Substitutions in a minibinder against a CENP-V/GFA domain-containing protein

Target, a CENP-V/GFA domain-containing protein: MELQGSCHCRAVRFHCKTHSPYPFMRCYCSICRKTAGGGGYTINIMAVADTLTVKGKEFISIYQARLDPKDEHSEPSTTQRLFCKNCGSFLWIFDSNWPDLIHPFASAIDTPLPKPLETIHMMLNYAANWCDIPHGKHEIHYKEYPQLSIEEWHKQHKLWIKD

Starting binder: QRLRERLEREELARALAEILAIADPRERSRRFKALKAELAALPGVTVAMPFFHGHPVRPPPDAEEVVELPGAPVYRHGGRTHLYLSPSGRVQ

Predicted structure:
């Protein structure tokens, strides 16, 4: 599936391909909440890094969080969070330990995405107290990380898009 | 039985160290995926592996047999063995 994305000011525009277009996984961690989490969480779409094309690269800056921000001696994350330095929009995540993958924020994707019938809520130990966390048989909660990967979840639900 | 031996801390630590020493990150991530699939097939094992280097995993206060291995904390809690595999080699 082809994805088109942009920052709010449109100085940065990007295109990539995904096998896994369902925005089913909400991350409530403090990094996500504070960088791109207008509702107290973010959603990332797993896409194919080699398919990424970008216009306006000169407007991109990179943020690498410290894993414990209260400890100035804590190690920086290997994860790069890319954002537009003109408007502040966060665009995608990249980590060189997963060189084949790129993770656009769903909020940066302009292409209509399919609606999932099940939502996973992860990293709830870090959620802000004011977040309204949905409950129900289709709302699955994790205090930290889920066992299923994005790929495994799509395949298990028969939602993985083959080439 | 071979899979039970991989849960022994020293053998798991050696397997993780071997995978982390692989210079090619594509091969390293393939080896981590294979290890996750092996561990997930064991009864009484809960294993997770993120797509990027997120927040560290903190064992519950009442967890037992807590060990920090290269790229993973391992602990027992609620009758289960819990693992968090980190391809970055770092969990704190």
């Amino acid at each position: 599936m082809e994805l088109q994305g942009s920052c709010h000011c449109r100085a940065v525009r990007f295109h990539c391909k995904t096998h896994s277009p369902y925005p089913f996984m909400r991350c409530y961690c403090s990094i996500c909440r504070k960088t791109a989490g207008g509702g107290g969480y973010t959603i990332n779409i797993m896409a194919v890094a080699d398919t990424l094309t970008v216009k306006g690269k000169e407007f991109i800056s990179i943020y690498q969080a410290r894993l414990d921000p209260k400890d100035e001696h804590s190690e920086p994350s290997t994860t790069q969070r890319l954002f537009c330095k003109n408007c502040g929009s966060f665009l995608w995540i990249f980590d060189s330990n997963w060189p084949d993958l790129i993770h656009p924020f769903a909020s940066a994707i302009d292409t209509p995405l399919p609606k999932p019938l099940e939502t996973i809520h992860m990293m709830l130990n870090y959620a802000a107290n004011w977040c309204d966390i949905p409950h129900g048989k289709h709302e699955i909660h994790y205090k930290e990380y889920p066992q299923l990967s994005i790929e495994e979840w799509h395949k298990q639900h028969k939602l993985w898009i083959k080439d | 039985q071979r899979l039970r031996e991989r849960l022994e801390r020293e053998e798991l630590a050696r397997a993780l160290a071997e995978i982390l020493a692989i210079a090619d990150p594509r091969e390293r991530s393939r080896r981590f995926k294979a290890l996750k699939a092996e561990l997930a097939a064991l009864p009484g094992v809960t294993v997770a592996m993120p797509f990027f280097h997120g927040h560290p995993v903190r064992p519950p206060p009442d967890a037992e047999e807590v060990v920090e291995l290269p790229g993973a904390p391992v602990y027992r809690h609620g009758g289960r063995t819990h693992l968090y595999l980190s391809p970055s080699g770092r969990v704190q």

All structures and binding outcomes described here are computed predictions, not measurements.

1. The first design combines R26M, in helix 2, with P87H, in a loop. In the parent, here the starting binder, Arg26 lies against target Pro99 and forms a salt bridge with Asp100, while Pro87 rests on target Trp98. The pair merits a look because it is predicted to impair binding. Met26 keeps both neighbours but loses the salt bridge, and His87 meets target Asn97 and Trp98. The missing charge is a plausible cause, although either substitution could be responsible. Neither is kept.

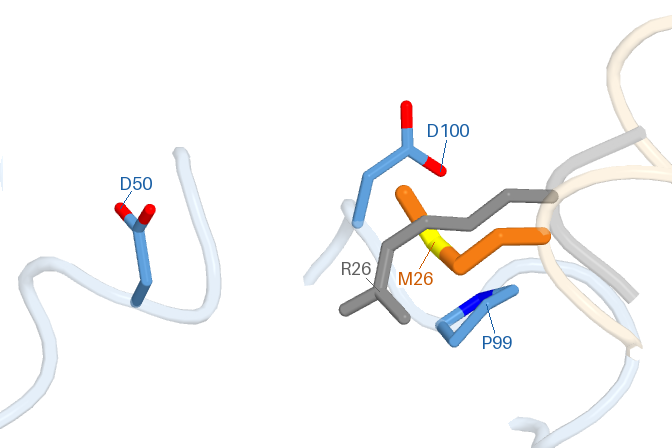
R26M beside target Asp50, Pro99 and Asp100, with the old side chain in gray, the new one in orange and target residues in blue. Throughout, dashed lines are the polar contacts of just the one model drawn; the text counts only contacts that most of the models share.

2. R26E reverses the charge of the helix 2 residue that pairs with target Asp100. Its predicted effect on binding, judged against the parent, is a large reduction. The variant cannot be placed reliably on the target, so its contacts are unknown. Repulsion between Glu26 and target Asp100 probably replaces an attraction, and the parent stands.

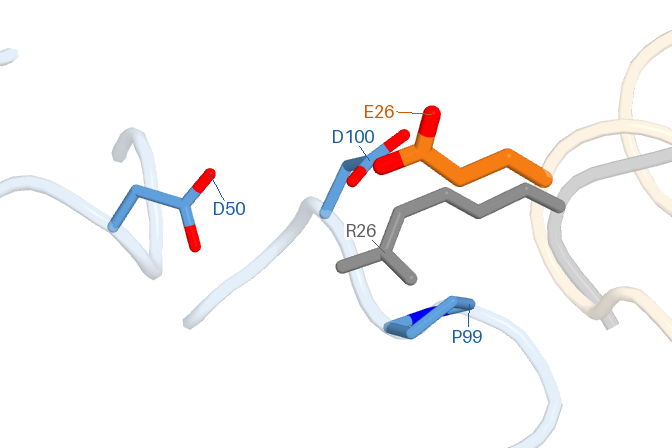
R26E, laid onto the parent's pose, with target Asp50, Pro99 and Asp100.

3. S29L replaces a helix 2 serine that grazes target Asn97 and Trp98, and M49V a strand 1 methionine with no consistent target contact. Predicted affinity is about maintained. Leu29 settles against target Trp98 and Val49 brushes target Pro146, while binder Phe51 exchanges some partners and Phe52 leaves target Thr79. Gains and losses may cancel, and the parent is retained.

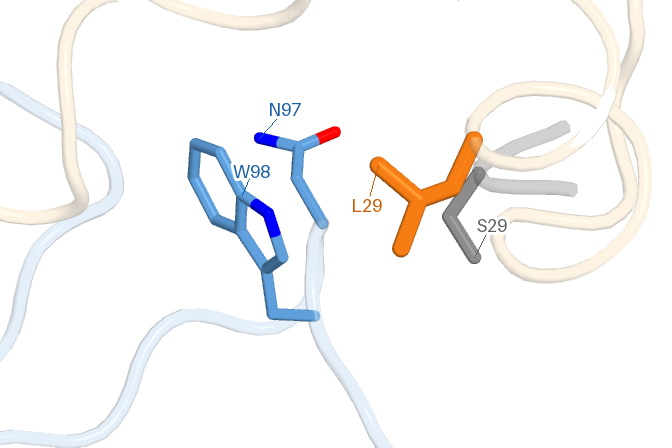
S29L with target Asn97 and Trp98.

4. V47R puts a charge in strand 1, where Val47 lightly touches target Gln147, and Y84F removes the hydroxyl from a strand 4 tyrosine lying against target Tyr145. Together they may render the binder less potent than the parent, according to the prediction. No dependable pose emerges, so contacts cannot explain the loss or assign it to one substitution. Both are dropped.

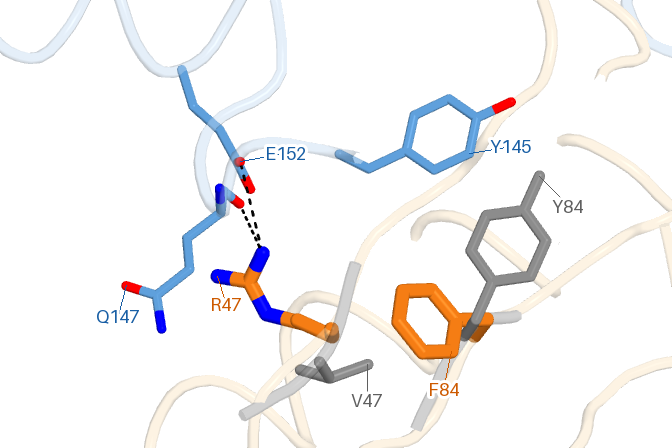
V47R and Y84F with target Tyr145, Gln147 and Glu152.

5. V47L lengthens the same strand 1 valine, at the edge of target Gln147, without adding charge. It is of interest because it impairs modelled binding. Leu47 makes the same marginal contact, while binder Phe51 trades target Met46 and His103 for Met25 and Met122. The β-branched valine may support the strand better, an effect that direct contacts would not reveal. Val47 stays.

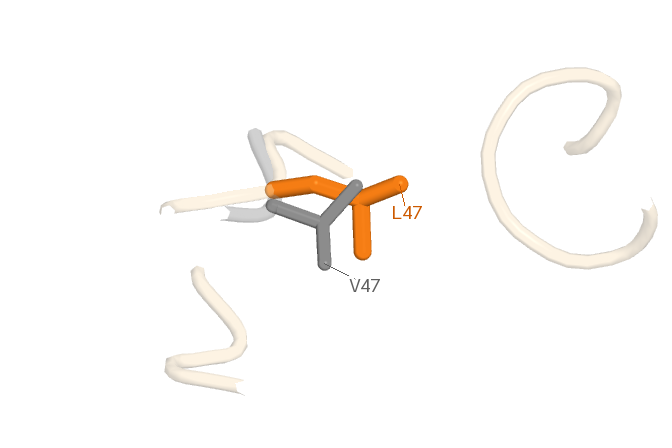
V47L, with no target residue close enough to be drawn.

6. R58H alters a loop arginine that only skims target Tyr126 and Glu144. Its computed effect on binding, relative to the parent, is an improvement. His58 hydrogen-bonds to both residues, and its backbone also bonds to Glu144, although binder His53 and His55 lose contacts with target Thr78 and Ile31, respectively. The shorter side chain may let the loop settle against Glu144. This design becomes the parent.

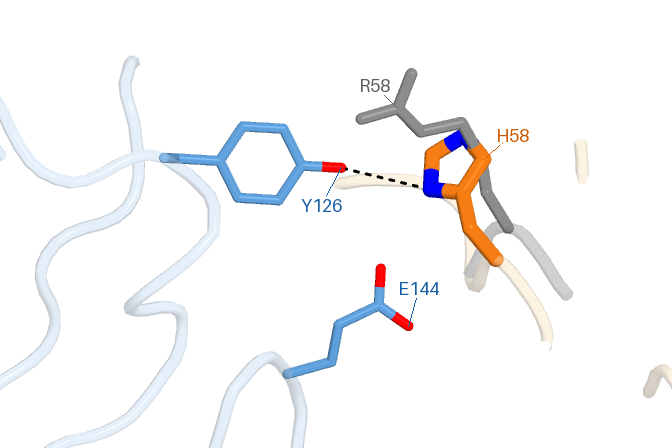
R58H with target Tyr126 and Glu144.

7. P87S replaces the loop proline that rests on target Trp98. Predicted affinity worsens. Ser87 scarcely reaches target Asn97 and Trp98, and contacts gained by binder Pro25 and His55 do not compensate. Proline probably offers both a nonpolar surface for the indole ring and a stiffer loop, which would also fit the result with histidine in design 1. Pro87 is retained.

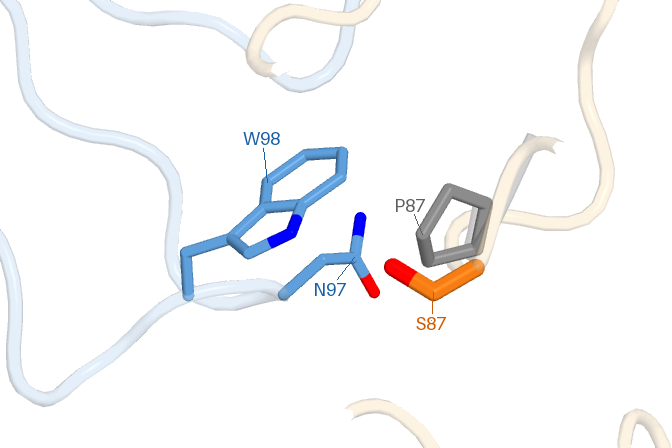
P87S with target Asn97 and Trp98.

8. G54I and H58E change two loop residues: Gly54, which grazes target Tyr145, and His58, which hydrogen-bonds to target Tyr126 and Glu144. The pair may leave the binder about as potent as the parent in predicted binding. Ile54 reaches target Ile31 and Ser77, and Glu58 keeps only the backbone bond to target Glu144. That bond may matter more than the histidine side chain, or the new packing may offset a loss. The parent is unchanged.

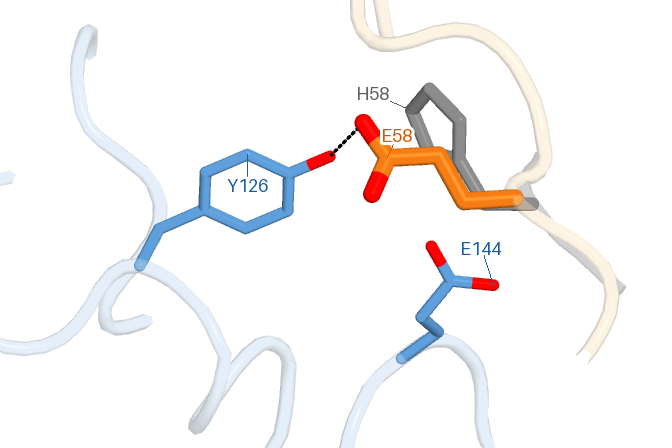
H58E with target Tyr126 and Glu144.

9. F51I and G54A fall in the same loop. Phe51 contacts target Met25, His103 and Ile150, whereas Gly54 only brushes target Tyr145. Computed affinity improves. Ile51 lies against target Trp98 and His103, Ala54 meets target Ile31, and binder Phe52 gains target Asn44. Compact nonpolar side chains may seat the loop better, although neither substitution is tested alone. Binder His58 loses its bond to target Tyr126, which therefore seems dispensable. Both substitutions pass into the parent.

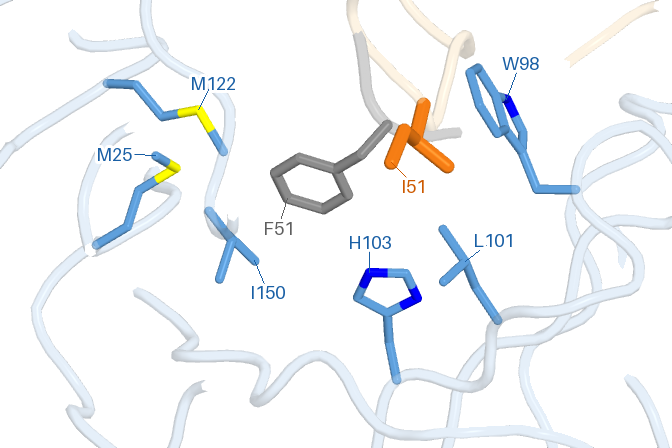
F51I with target Met25, Trp98, Leu101, His103, Met122 and Ile150.

10. I51L moves the branch point of the loop side chain that touches target Trp98 and His103. Its predicted effect on binding, judged against the parent, is roughly neutral. Leu51 keeps Trp98 but not His103, and binder Ala54 slips off target Ile31, suggesting that neither lost contact contributes much. Ile51 remains.

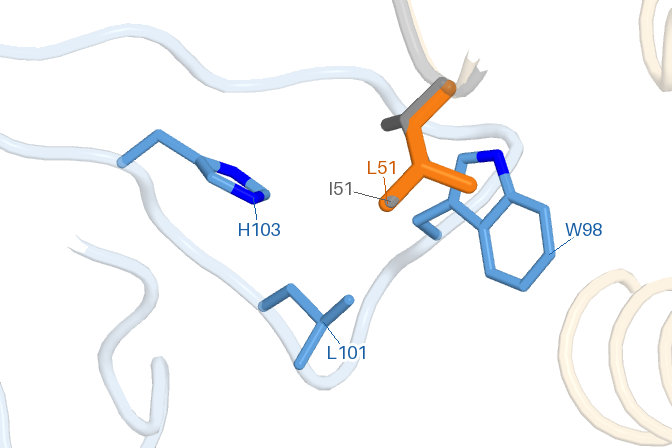
I51L with target Trp98, Leu101 and His103.

11. P50L replaces a loop proline lying on target Tyr145, and P73L a strand 3 proline without persistent target contact. Modelled affinity improves. Leu50 still lies on Tyr145, Leu73 gains no lasting partner, and binder Ile51, Phe52 and Ala54 shed some packing. The contacts do not explain the gain. Leucine might cover the tyrosine ring better, or removing a proline might relax the loop or strand. This design becomes the parent.

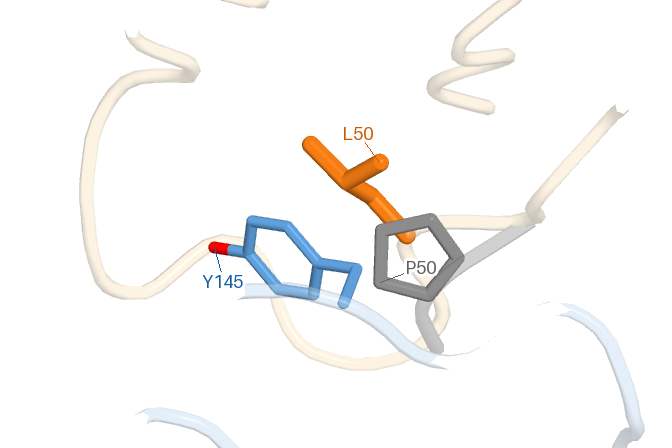
P50L with target Tyr145.

12. H55D and P56L alter adjacent loop residues. His55 nestles among target Cys29, Met123 and Tyr126, hydrogen-bonds to Ser30 and makes a backbone bond to Tyr145; Pro56 grazes target Tyr126 and Glu144. The prediction is that the pair may render the binder less potent than the parent. Asp55 holds target Ser30 and Tyr126 but loses the other partners, and the Leu56 backbone bonds to Tyr126. Aspartate seems to reproduce some of histidine's polar contacts without the packing of its ring, though losing the proline may also matter. Neither is kept.

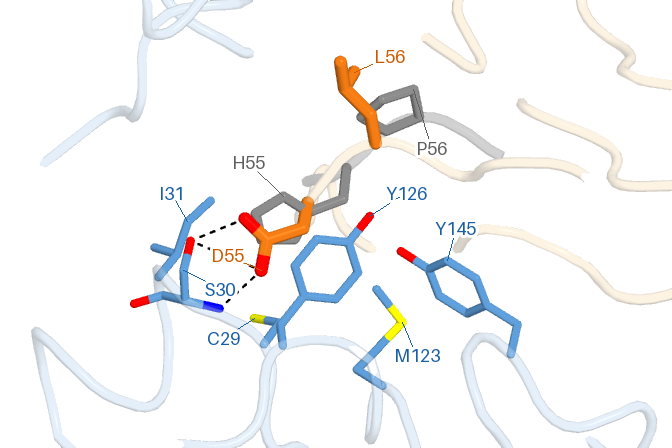
H55D and P56L with target Cys29, Ser30, Ile31, Met123, Tyr126 and Tyr145.

13. K36L is combined with A54L. Lys36, in helix 2, forms a salt bridge with target Glu152 and a hydrogen bond to the Gln147 backbone; loop residue Ala54 lightly touches target Ile31 and Tyr145. The pair deserves a look because it is expected to impair binding. Leu36 has no stable target contact, while Leu54 presses on target Ile31 and Thr79. Because a bulky residue at binder position 54 is tolerated in design 8, loss of the lysine's polar contacts is the likelier cause. The parent stands.

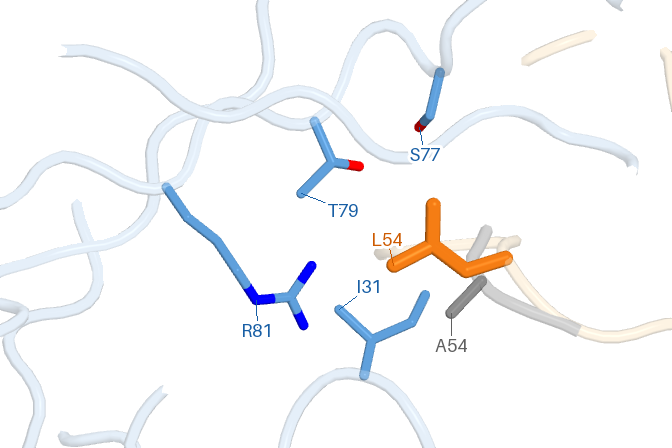
A54L with target Ile31, Ser77, Thr79 and Arg81.

14. V47Y and V57H enlarge two valines: Val47 in strand 1, which skims target Gln147, and Val57 in the loop, which leans on target Tyr145. Their computed effect on binding, against the parent, is a large reduction. Tyr47 only brushes target Pro146 and Gln147, and His57 leaves Tyr145 to hydrogen-bond with target Glu144. Binder Lys36 loses its bond to Gln147, and binder His58 its backbone bond to Glu144. The larger side chains may displace these neighbours, but their effects cannot be separated. Both valines stay.

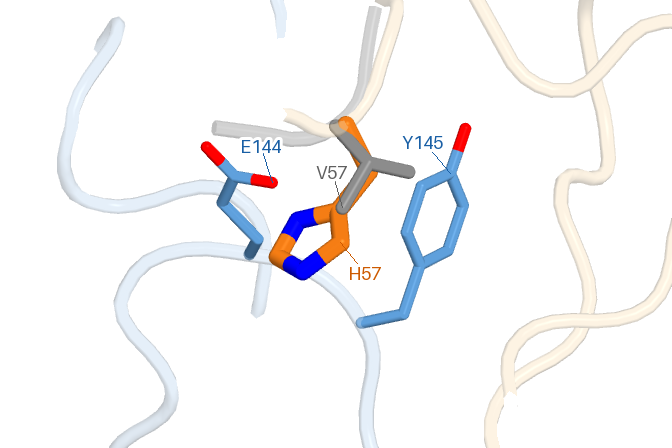
V57H with target Glu144 and Tyr145.

15. K36F replaces the helix 2 lysine that engages target Gln147 and Glu152, and H53N a loop histidine that touches target Leu67 and bonds through its backbone to Ser77. Predicted affinity worsens. Phe36 hardly reaches target Glu152, and Asn53 only grazes target Ser77 and Tyr145. As in design 13, a nonpolar residue seems unable to stand in for the lysine, although H53N may share the cost. Both are dropped.

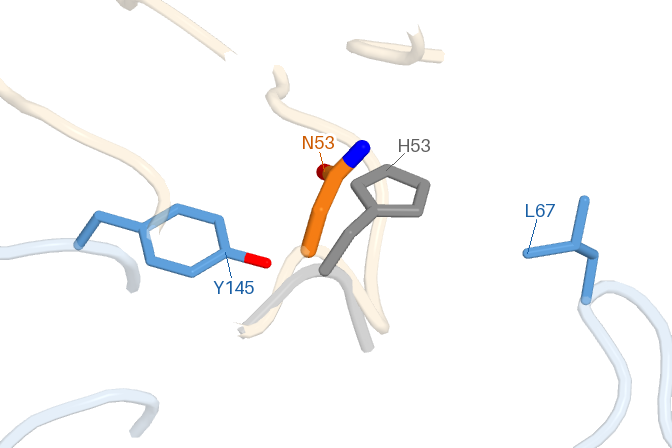
H53N with target Leu67 and Tyr145.

16. I51H and R90L affect separate loops. Ile51 rests on target Trp98, while Arg90 lies along target Leu67 and forms a salt bridge with Glu75. As modelled, the pair may leave the binder about as potent as the parent. His51 keeps Trp98 and adds a backbone hydrogen bond to it; Leu90 keeps Leu67 without the salt bridge. That bridge may be dispensable, or its loss may be offset by His51. The parent is retained.

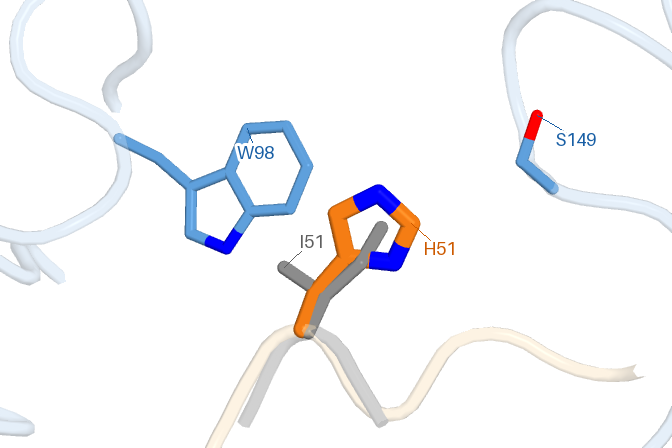
I51H with target Trp98 and Ser149.

17. R26K exchanges one basic residue for another in helix 2, where Arg26 contacts target Pro99 and pairs with Asp100. It is worth noting because it leaves predicted binding essentially unmoved. Lys26 preserves both the packing and the salt bridge. Together with designs 1 and 2, this suggests that positive charge matters more here than the shape of arginine. Arg26 stays.

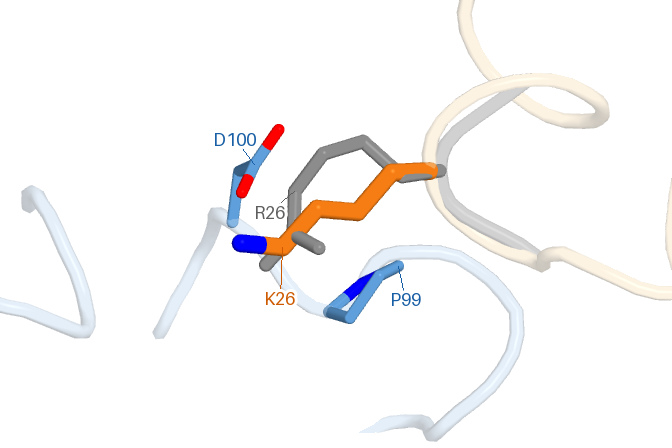
R26K with target Pro99 and Asp100.

The best design overall is design 11, which carries P50L, F51I, G54A, R58H and P73L. It is predicted to bind far better than the starting binder, and its interface is modelled with confidence.

Final binder: QRLRERLEREELARALAEILAIADPRERSRRFKALKAELAALPGVTVAMLIFHAHPVHPPPDAEEVVELPGALVYRHGGRTHLYLSPSGRVQ

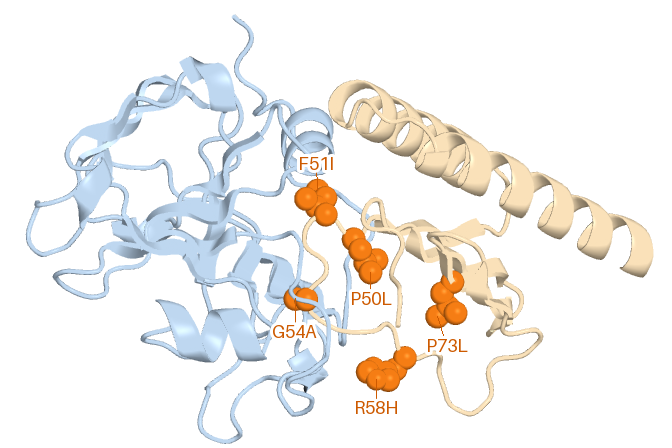
The final complex, with the target in pale blue, the binder in pale orange and side chains that differ from the start as orange spheres.

Against this target, the predictions favor a basic helix beside a closely fitted loop. In helix 2, they favor arginine or lysine at position 26 for target Asp100, and lysine at 36 for target Glu152 and the Gln147 backbone. Nonpolar surfaces suit the target's aromatic residues: binder Leu50, Val57 and Tyr84 gather around Tyr145, and binder Ile51 and Pro87 meet Trp98, with leucine also tolerated at 51. Within the loop, the favored arrangement has Phe52 against target Ile93, His53 along target Leu67 and Ser77, His55 combining ring packing with hydrogen bonds to target Ser30, and His58 bonded to target Glu144.

The predictions disfavor an acid at binder position 26, serine at 87 and larger replacements for Val47. Nonpolar residues at 36, asparagine at 53, aspartate at 55 and histidine at 57 also appear unfavorable, although that evidence comes only from paired substitutions.